The binder covered a largely nonpolar surface of a bacterial universal stress protein, made up of the edge of a β-sheet, the helix beside it and the N-terminal tail.

Target sequence: MFPFKKILCPTDFSEPSECGLRMANAMAGRFDTEVVVLNVHKPIPHLPTPRLQASEVVFDVSAYEAQVAEESRENLATLVDSVFDDEVRTRLEVRMGRPADEILAFAEEEKVDAIIIATHGRTGLAHIVFGSVAEKVVRHAKCPVMTVHSCDKA

Starting binder, a 67-residue minibinder: GKKEYSAKFYAPGLTKEDIREIIEVFLEFYDVDDVSEEEIDKAVERKYEKFKGKDEKVVLNLSVIVN

In silico complex, binder last:
């Protein structure tokens, strides 16, 4: 099973997900592995309403989504610089959609050798924690999965 | 206070070498340096015996408590 050539490590920029990235760095340091760092953006839930009177505002959804993706790539680059040792090969990816679905699709498309994923995402939303992205990924992934648990007596 | 760190590794079949590598990465990651080679050897054997002869996805559980 080892060494892995390509590991997928999803992040939502939260402190728990950062622990997953740091574990990926440690594994890649031992095995000369490429780490793909993936952020999945949910679609924007609210668009400007047509009630903007006389403004004649033209909202270009495609341009907005491109700007969000570019900003996310910049944020990923900053995060990767802070987490990964220089010798670790990293690739940054952004997708739009439901996190578990996009992670699973990406892993299959890219034929990744393993997924490293934190069990917690953004704080303050309990449903994100359990029955969450990690559970669906463990359940449906066709490759090895490591779940990283940052628990203080949880 | 104490902090508990854990991870689970879900994979089809693991060799003793695979288990050792995972344990060593986990210990190194959490900066646990008071575990002897003999203790690691024993942990590898115990975990391997739980999965020996299984040919489907297995779960390797890892945990440490850090002060």
């Amino acid at each position: 099973m080892f060494p892995f050539k390509k590991i997928l490590c999803p992040t939502d920029f939260s402190e728990p997900s950062e622990c997953g990235l740091r574990m990926a760095n440690a594994m890649a340091g031992r095995f000369d592995t490429e780490v793909v760092v993936l952020n999945v953006h949910k679609p924007i839930p609210h668009l400007p309403t047509p009630r903007l009177q006389a403004s004649e505002v033209v909202f270009d959804v495609s341009a907005y989504e491109a700007q969000v993706a570019e900003e996310s790539r910049e944020n990923l680059a900053t995060l990767v610089d802070s987490v990964f040792d220089d010798e670790v090969r990293t690739r940054l990816e952004v997708r739009m959609g439901r996190p578990a679905d996009e992670i699973l699709a990406f892993a299959e498309e890219e034929k990744v050798d393993a997924i490293i994923i934190a069990t917690h995402g953004r704080t303050g939303l309990a449903h994100i924690v359990f029955g969450s992205v990690a559970e669906k990924v463990v359940r449906h992934a066709k490759c090895p999965v490591m779940t990283v648990h940052s628990c203080d007596k949880a | 206070g104490k902090k508990e760190y854990s991870a689970k590794f879900y994979a089809p079949g693991l060799t003793k070498e695979d288990i050792r590598e995972i344990i060593e990465v986990f210990l190194e990651f959490y900066d646990v340096d008071d575990v002897s080679e003999e203790e690691i050897d024993k942990a590898v054997e115990r975990k391997y015996e739980k999965f020996k002869g299984k040919d489907e996805k297995v779960v390797l559980n890892l945990s440490v408590i850090v002060n």

All structures and binding effects here were computed, and none was measured in an experiment.

At the start, the binder's first strand paired with the target's strand around Val145 and Thr147, while its first helix lay against target Phe2 and the target helix running through Met23 and Arg30. Each design was compared with its parent, the best binder up to that point.

## Design 1: Lys8Asn and Glu24Gln

With Lys8Asn and Glu24Gln, predicted binding improved. Binder Asn8, on the first strand, kept the lysine's backbone hydrogen bond to target Thr147 and its packing against His149. On the first helix, Gln24 replaced a salt bridge to target Arg30 with a neutral hydrogen bond, and binder Asp18 gained a hydrogen bond to the backbone of target Phe2. The comparison could not separate the substitutions, and both were carried forward.

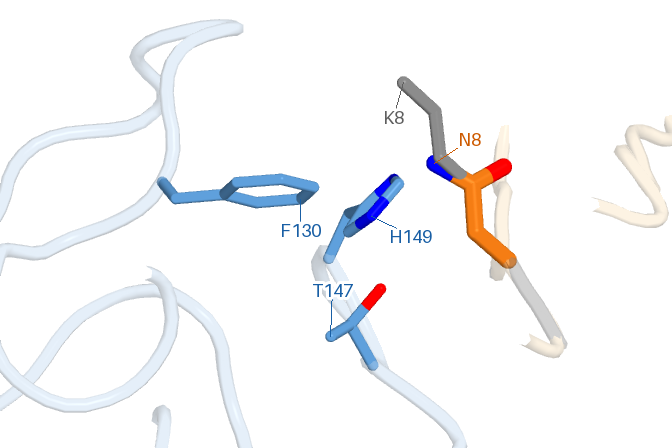
Lys8Asn near target Phe130, Thr147 and His149, with the old side chain gray, the new one orange and target residues blue. The close-ups each come from a single predicted structure, whose polar contacts are dashed; the text goes by what most predictions agree on, which may be fewer bonds.

## Design 2: Asn8Tyr

Asn8Tyr was likely to make binding far poorer. The strand pairing with target Thr147 survived, but tyrosine no longer packed against target His149. Binder Ser6 also lost a hydrogen bond to that histidine, and Asp18 lost its bond to target Phe2. A new hydrogen bond from binder Tyr5 to target Asp152 did not compensate. The rigid ring probably fitted poorly where a flexible lysine or small asparagine could sit, and Asn8 stayed.

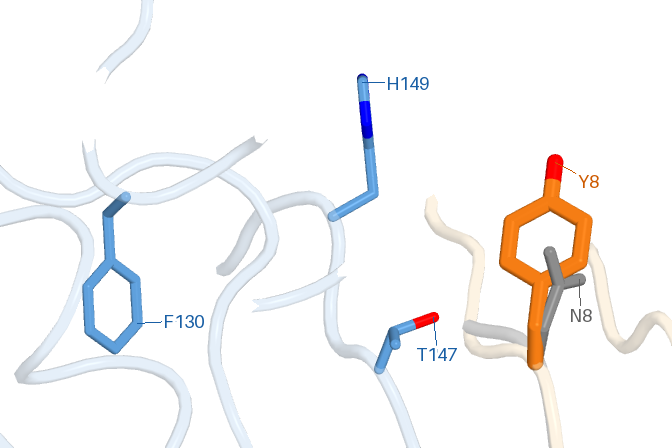
Asn8Tyr beside target Phe130, Thr147 and His149.

## Design 3: Val25Leu and Val58Gln

Given Val25Leu and Val58Gln, the binder was predicted to bind more strongly. On the first helix, valine had touched target Met27, Arg30 and Phe31. Leucine gave up Phe31 but reached Met23 and Ala26, as a longer nonpolar side chain could. Elsewhere, binder Phe9 gained target Val145, while Tyr10, Asp18 and Lys57 each lost some contact. Position 58, on the second strand, had no lasting target contact either way. Leucine was thus the more obvious explanation, although it was never tested alone. This design became the parent.

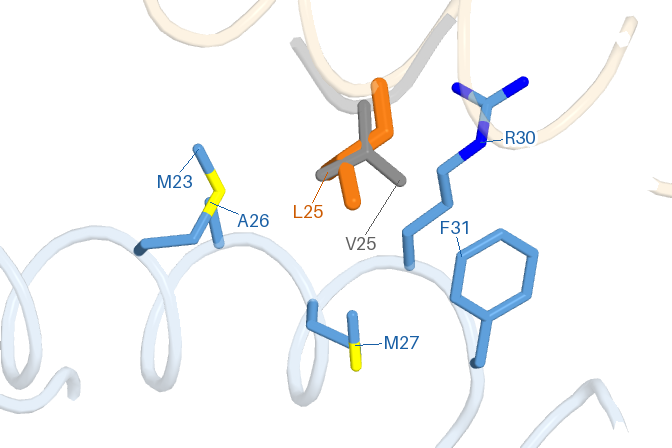
Val25Leu against target Met23, Ala26, Met27, Arg30 and Phe31.

## Design 4: Tyr5Phe

Once the binder acquired Tyr5Phe, the modelled complex was less stable. Both rings, early in the first strand, packed against target Ser150, Cys151 and Asp152. The only contact lost was between binder Phe9 and target Phe2, so the contacts offered little explanation. Tyr5 was retained.

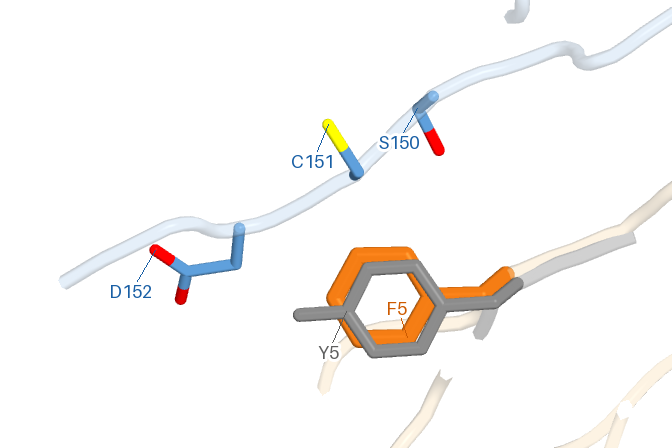
Tyr5Phe next to target Ser150, Cys151 and Asp152.

## Design 5: Glu4Ile and Phe26Gln

With Glu4Ile and Phe26Gln in place, the binder fell far below the parent in predicted binding. Binder position 4 went from grazing target Ser150 to grazing His149, and position 26 only brushed target Met23 before and after. Binder Ser6 lost a hydrogen bond to target His149, and Phe9 lost target Phe2. Such marginal positions may have acted indirectly, perhaps because Phe26 supported the binder's own core. Neither substitution was kept.

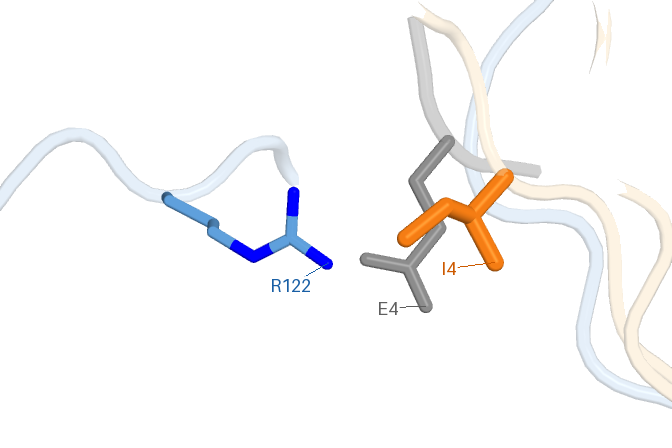
Glu4Ile with target Arg122, the old binder laid onto the new pose.

## Design 6: Asp18Glu and Leu25Lys

Computed binding was impaired by Asp18Glu and Leu25Lys. Both sat on the binder's first helix. Glu18 scarcely reached target Phe2, where aspartate had packed, and Lys25 kept only target Met27 from leucine's broad patch. Binder Glu21 and Gln24 also lost their polar links to target Arg30, and small gains elsewhere did not make up the difference. A positive charge beside that arginine and a nonpolar patch was plausibly unfavorable, though Glu18 may have contributed. The parent stood.

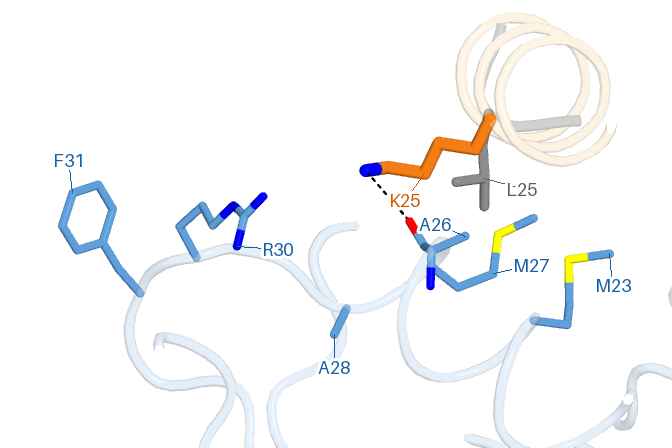
Leu25Lys facing target Met23, Ala26, Met27, Arg30 and Phe31.

## Design 7: Tyr5Met

After Tyr5Met, binding was expected to be comparable. Methionine touched only target Asp152, giving up Ser150 and Cys151. Further along the strand, binder Phe9 and Ala11 gained target Met1 and Tyr10 regained Thr147, while Phe9 lost Val145. Since methionine was tolerated and phenylalanine was not, neither the ring nor the hydroxyl gave a simple rule here. Tyr5 remained.

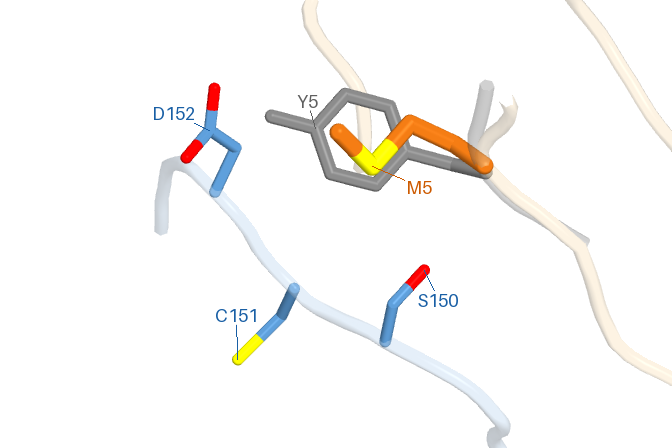
Tyr5Met alongside target Ser150, Cys151 and Asp152.

## Design 8: Leu25Lys and Tyr30Phe

Carrying Leu25Lys and Tyr30Phe, the binder was predicted to bind less strongly. Lys25 hydrogen-bonded to the backbone of target Ala26, but its packing again shrank to Met27, and binder Gln24 again lost target Arg30. Further along the binder helix, Phe30 packed against target Met23 and Cys151 but lacked the hydroxyl for tyrosine's hydrogen bond to the Ser150 backbone. Either loss could have mattered, and both substitutions were dropped.

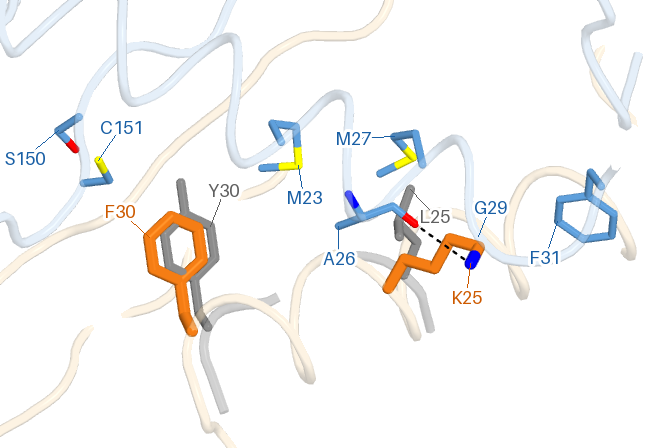
Leu25Lys and Tyr30Phe with target Met23, Ala26, Met27, Ser150 and Cys151.

## Design 9: Ile22Asp and Tyr30His

With Ile22Asp and Tyr30His, the complex was predicted to be far less stable. No reliable binding arrangement emerged, so new contacts could not be read. In the parent, Ile22 on the first helix packed against target Phe2, and Tyr30 bonded to the backbone of target Ser150. Burying a carboxylate against a phenyl ring is costly, and histidine is shorter than tyrosine, so either could have been responsible. The parent was unchanged.

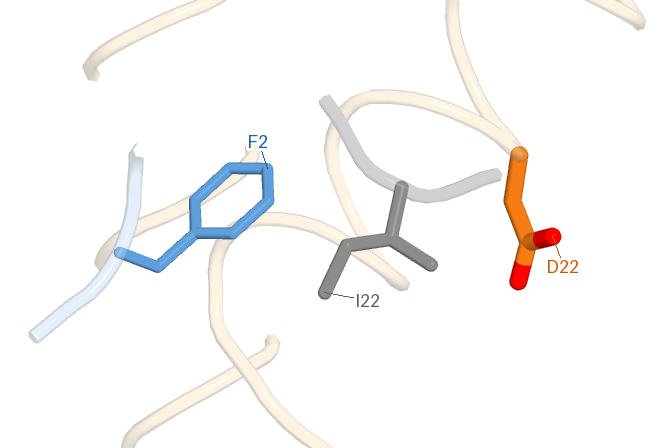
Ile22Asp near target Phe2, with the variant laid onto the earlier design's pose.

## Design 10: Tyr10Val and Lys57Leu

The binder with Tyr10Val and Lys57Leu underperformed the parent in the predictions. Val10 preserved both the strand pairing with target Val145 and the packing on Val138. In a binder loop, Leu57 lost lysine's hydrogen bond to the backbone of target Val138, as expected of a side chain with no donor. That was the clearest loss, although the smaller residue at position 10 may also have cost something. Added packing on target Met1 did not offset it, and the pair was discarded.

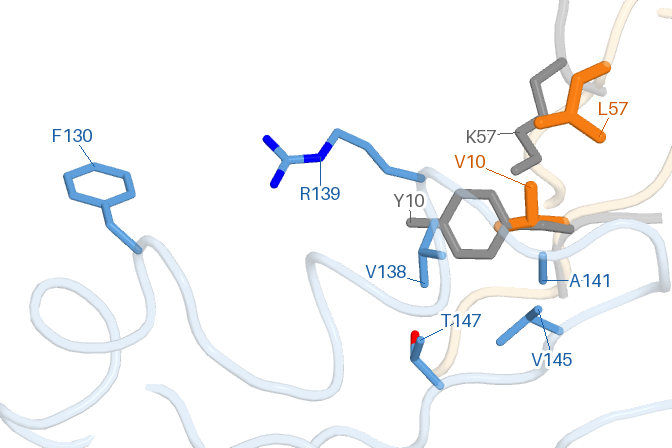
Tyr10Val and Lys57Leu near target Val138, Ala141, Val145 and Thr147.

## Design 11: Lys57Arg

Under Lys57Arg, modelled binding improved. Arginine kept the hydrogen bond to the backbone of target Val138, near the end of a helix. Binder Phe9, Ala11 and Leu14 gained packing on target Met1, while Phe9 lost Phe2. Similar Met1 contacts had appeared in Design 10, so they were not a sufficient explanation. Arginine's longer reach and broad donor group may have suited the backbone carbonyl better. This became the new parent.

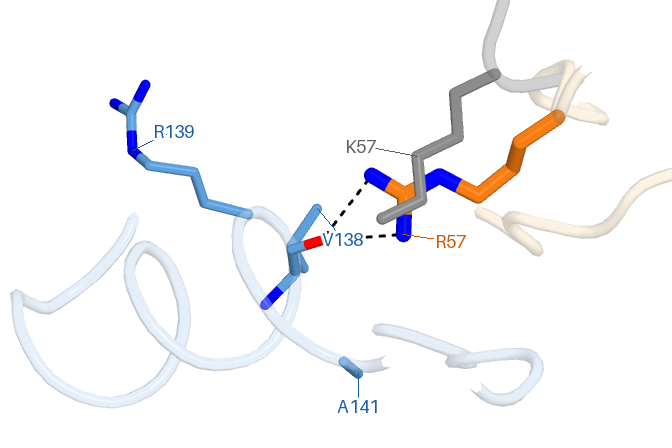
Lys57Arg beside target Val138, Arg139 and Ala141.

## Design 12: Ala7Val

Ala7Val was likely to leave binding about the same. On the binder's first strand, alanine had lightly touched target Thr147, Val148 and His149, whereas valine packed properly on Val148. However, binder Ser6 lost a hydrogen bond to target His149, and Asn8 lost its packing there. The gain and losses apparently cancelled, and Ala7 stayed.

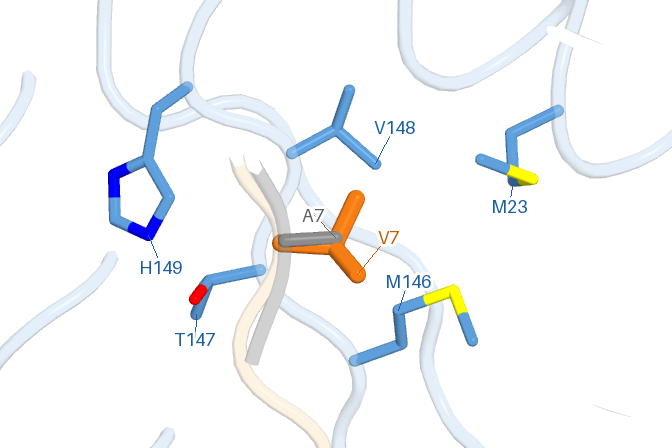
Ala7Val against target Thr147, Val148 and His149.

## Design 13: Gln24Glu

With Gln24Glu, the binder was predicted to bind about as strongly as before. This reversal turned the hydrogen bond to target Arg30 back into a salt bridge and changed no other contact. Binder Glu21 and Glu28 already flanked this position, so another charge may have added little. The result also hinted that Lys8Asn had driven the gain in Design 1, although the background now differed. Gln24 was retained.

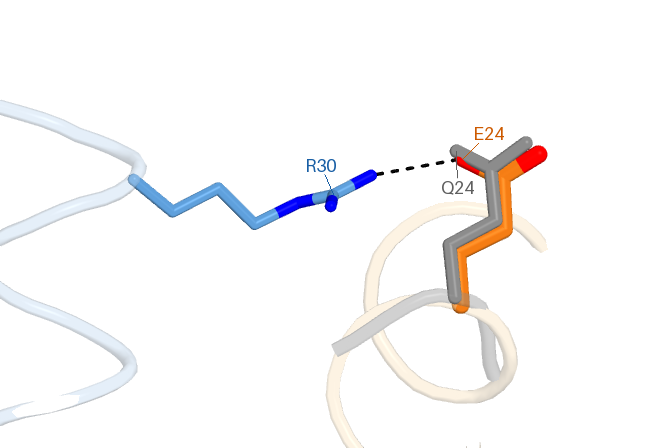
Gln24Glu facing target Arg30.

## Design 14: Ala11Gly and Asp18Ala

Ala11Gly together with Asp18Ala gave a much less stable computed complex. Without its methyl group, binder position 11 lost target Met1 and only grazed Pro144. Ala18 still touched target Phe2, but lost Met1 and the hydrogen bond that aspartate made to the Phe2 backbone in this parent. Binder Phe9 and Leu14 also let go of Met1. Together, the substitutions seemed to release the target's N-terminus, and neither was kept.

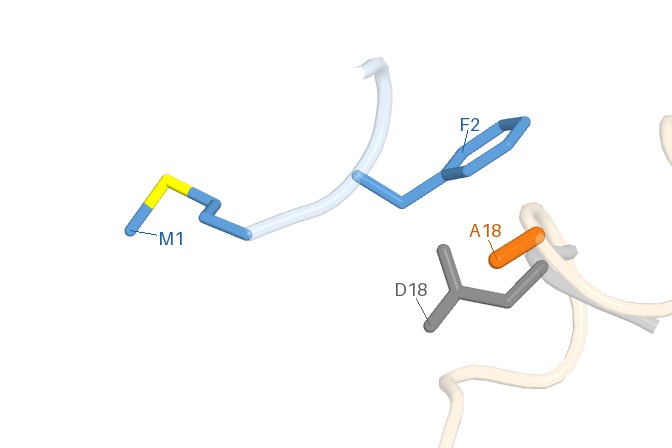
Asp18Ala next to target Met1 and Phe2.

## Design 15: Tyr30Phe

With only Tyr30Phe in place, the binder trailed the parent in predicted binding. Removing the hydroxyl eliminated the hydrogen bond to the backbone of target Ser150, and the ring merely brushed target Met23 and Cys151. Binder Asn8 lost target His149, and Asp18 lost Met1. This isolated substitution suggested that the hydroxyl helped anchor the end of the binder helix, so Tyr30 stayed.

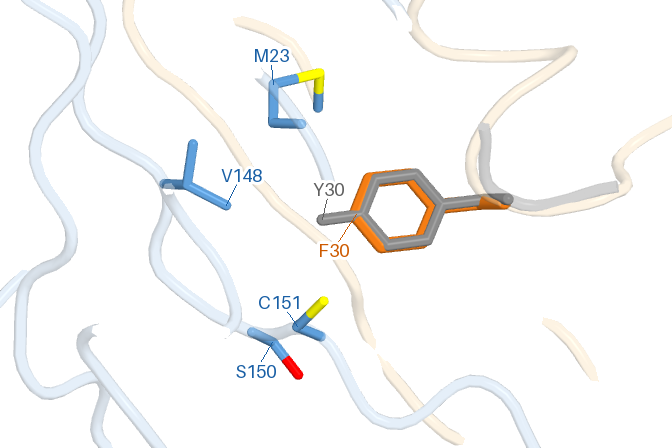
Tyr30Phe among target Met23, Val148, Ser150 and Cys151.

## Design 16: Tyr10Leu and Asp18Asn

Predicted binding was severely impaired by Tyr10Leu and Asp18Asn. Leu10 kept the strand pairing with target Val145 but lost the packing on Val138. Asn18 still touched target Phe2 but lost the backbone hydrogen bond, and target Met1 slipped away from binder positions 9, 11, 14 and 18. Binder Arg57 gained a bond to the backbone of target Ala141, to little effect. An amide is a weaker acceptor than a carboxylate, which may have loosened the target's tail, but the leucine could share the blame. The parent stood.

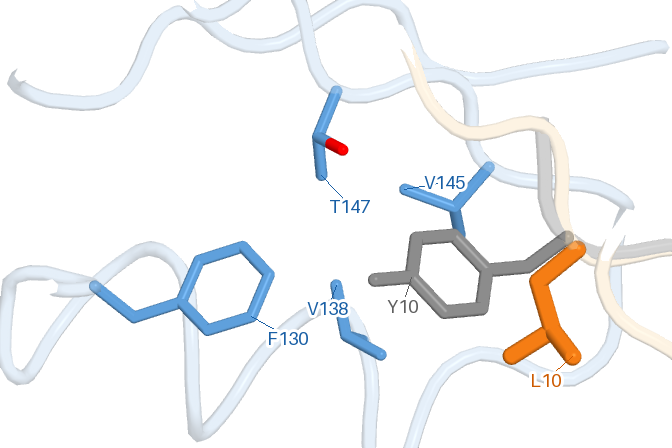
Tyr10Leu near target Phe130, Val138, Val145 and Thr147.

## Design 17: Ile22Leu

If Ile22Leu was made, the expected binding was comparable. Leucine packed against target Phe2 just as isoleucine had, with no other contact changes. This helix position apparently needed nonpolar bulk more than a particular branching pattern. With nothing gained, Ile22 remained.

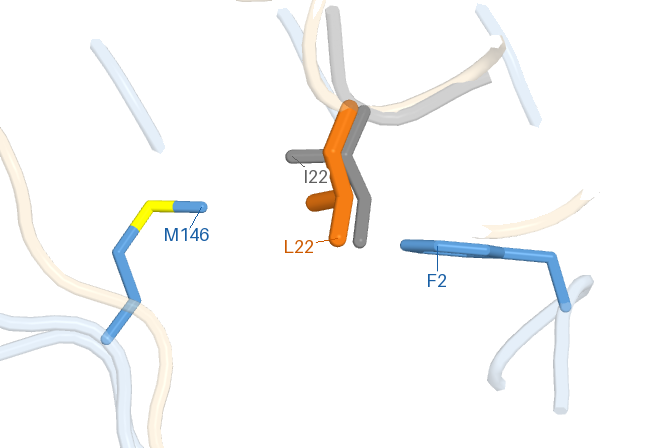
Ile22Leu beside target Phe2 and Met146.

## Design 18: Gln24Glu and Arg46Lys

Edited by Gln24Glu and Arg46Lys, the binder was predicted to bind about as strongly as the parent. Glu24 again formed a salt bridge with target Arg30 in place of the hydrogen bond. Position 46, on the binder's second helix, made no persistent target contact with either basic residue. This agreed with Design 13, and neither substitution was adopted.

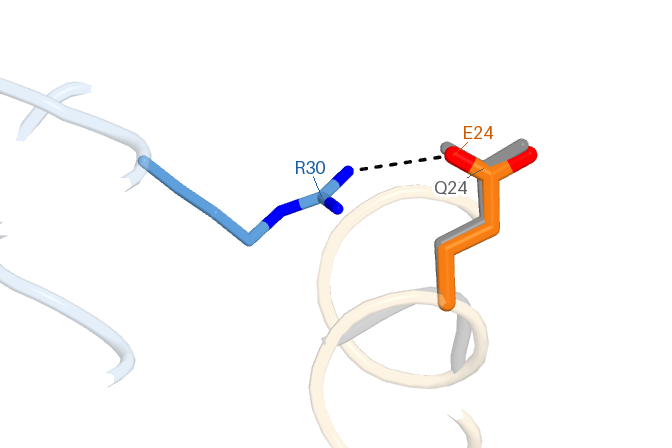
Gln24Glu alongside target Arg30.

## Design 19: Ile22Met and Tyr30Phe

After Ile22Met and Tyr30Phe, the modelled complex was less stable. Binder Met22 kept target Phe2 and also reached Met146. Phe30 packed on target Cys151 but again lacked the hydrogen bond to Ser150. Because Tyr30Phe had been unfavorable alone, it could account for the decline, and the methionine's extra contact did not rescue it. The parent was kept.

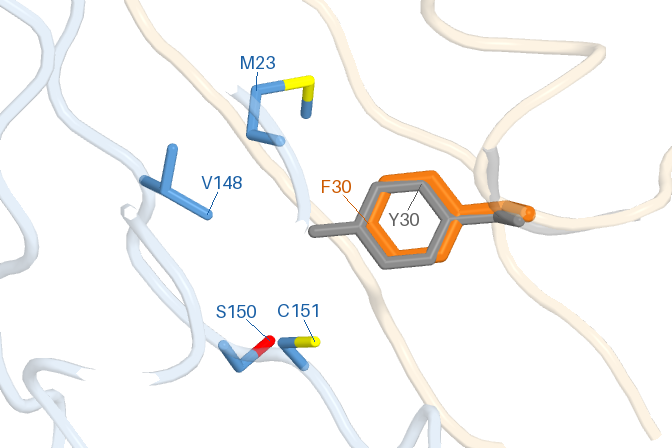
Tyr30Phe with target Met23, Val148, Ser150 and Cys151.

## The final binder and what the target favored

The best binder was Design 11, which carried Lys8Asn, Glu24Gln, Val25Leu, Lys57Arg and Val58Gln. Its predicted binding was far better than that of the starting binder, and its interface was modelled with confidence.

Final sequence: GKKEYSANFYAPGLTKEDIREIIQLFLEFYDVDDVSEEEIDKAVERKYEKFKGKDERQVLNLSVIVN

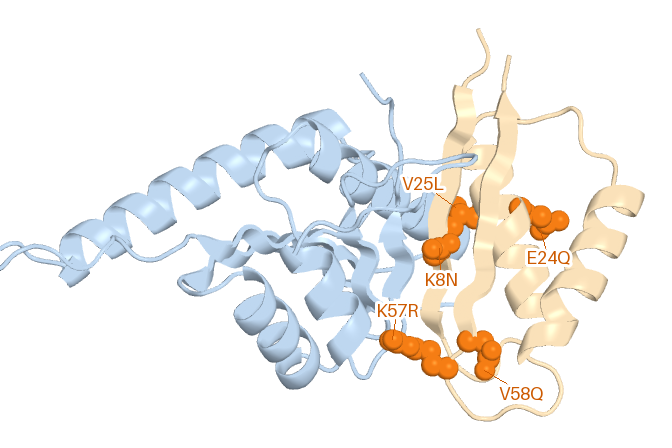
The whole final complex, with the target pale blue, the binder pale orange and side chains that differ from the start as orange spheres.

The predictions favored a binder strand whose positions 6, 8 and 10 paired with target His149, Thr147 and Val145. They favored a small polar asparagine at 8 and tyrosine at 10, while binder Phe9 stayed packed against target Phe4, Pro144 and Met146 in the final design. The target's N-terminal Met1 and Phe2 were best served by Ala11, Leu14, Asp18 and an aliphatic isoleucine or leucine at 22.

Against the target helix, the favored residues were a nonpolar leucine at binder position 25 and acidic or amide groups around target Arg30, with glutamine and glutamate interchangeable at 24. Tyr30 and Arg57 supplied hydrogen bond donors to the target backbone at Ser150 and Val138.

On their own, tyrosine at 8 and phenylalanine at 5 or 30 were predicted to weaken binding. The predictions also argued against charges at 22 or 25, replacing Tyr10 or Asp18, glycine at 11, leucine at 57 and the Glu4Ile and Phe26Gln combination, though that evidence came only from paired substitutions.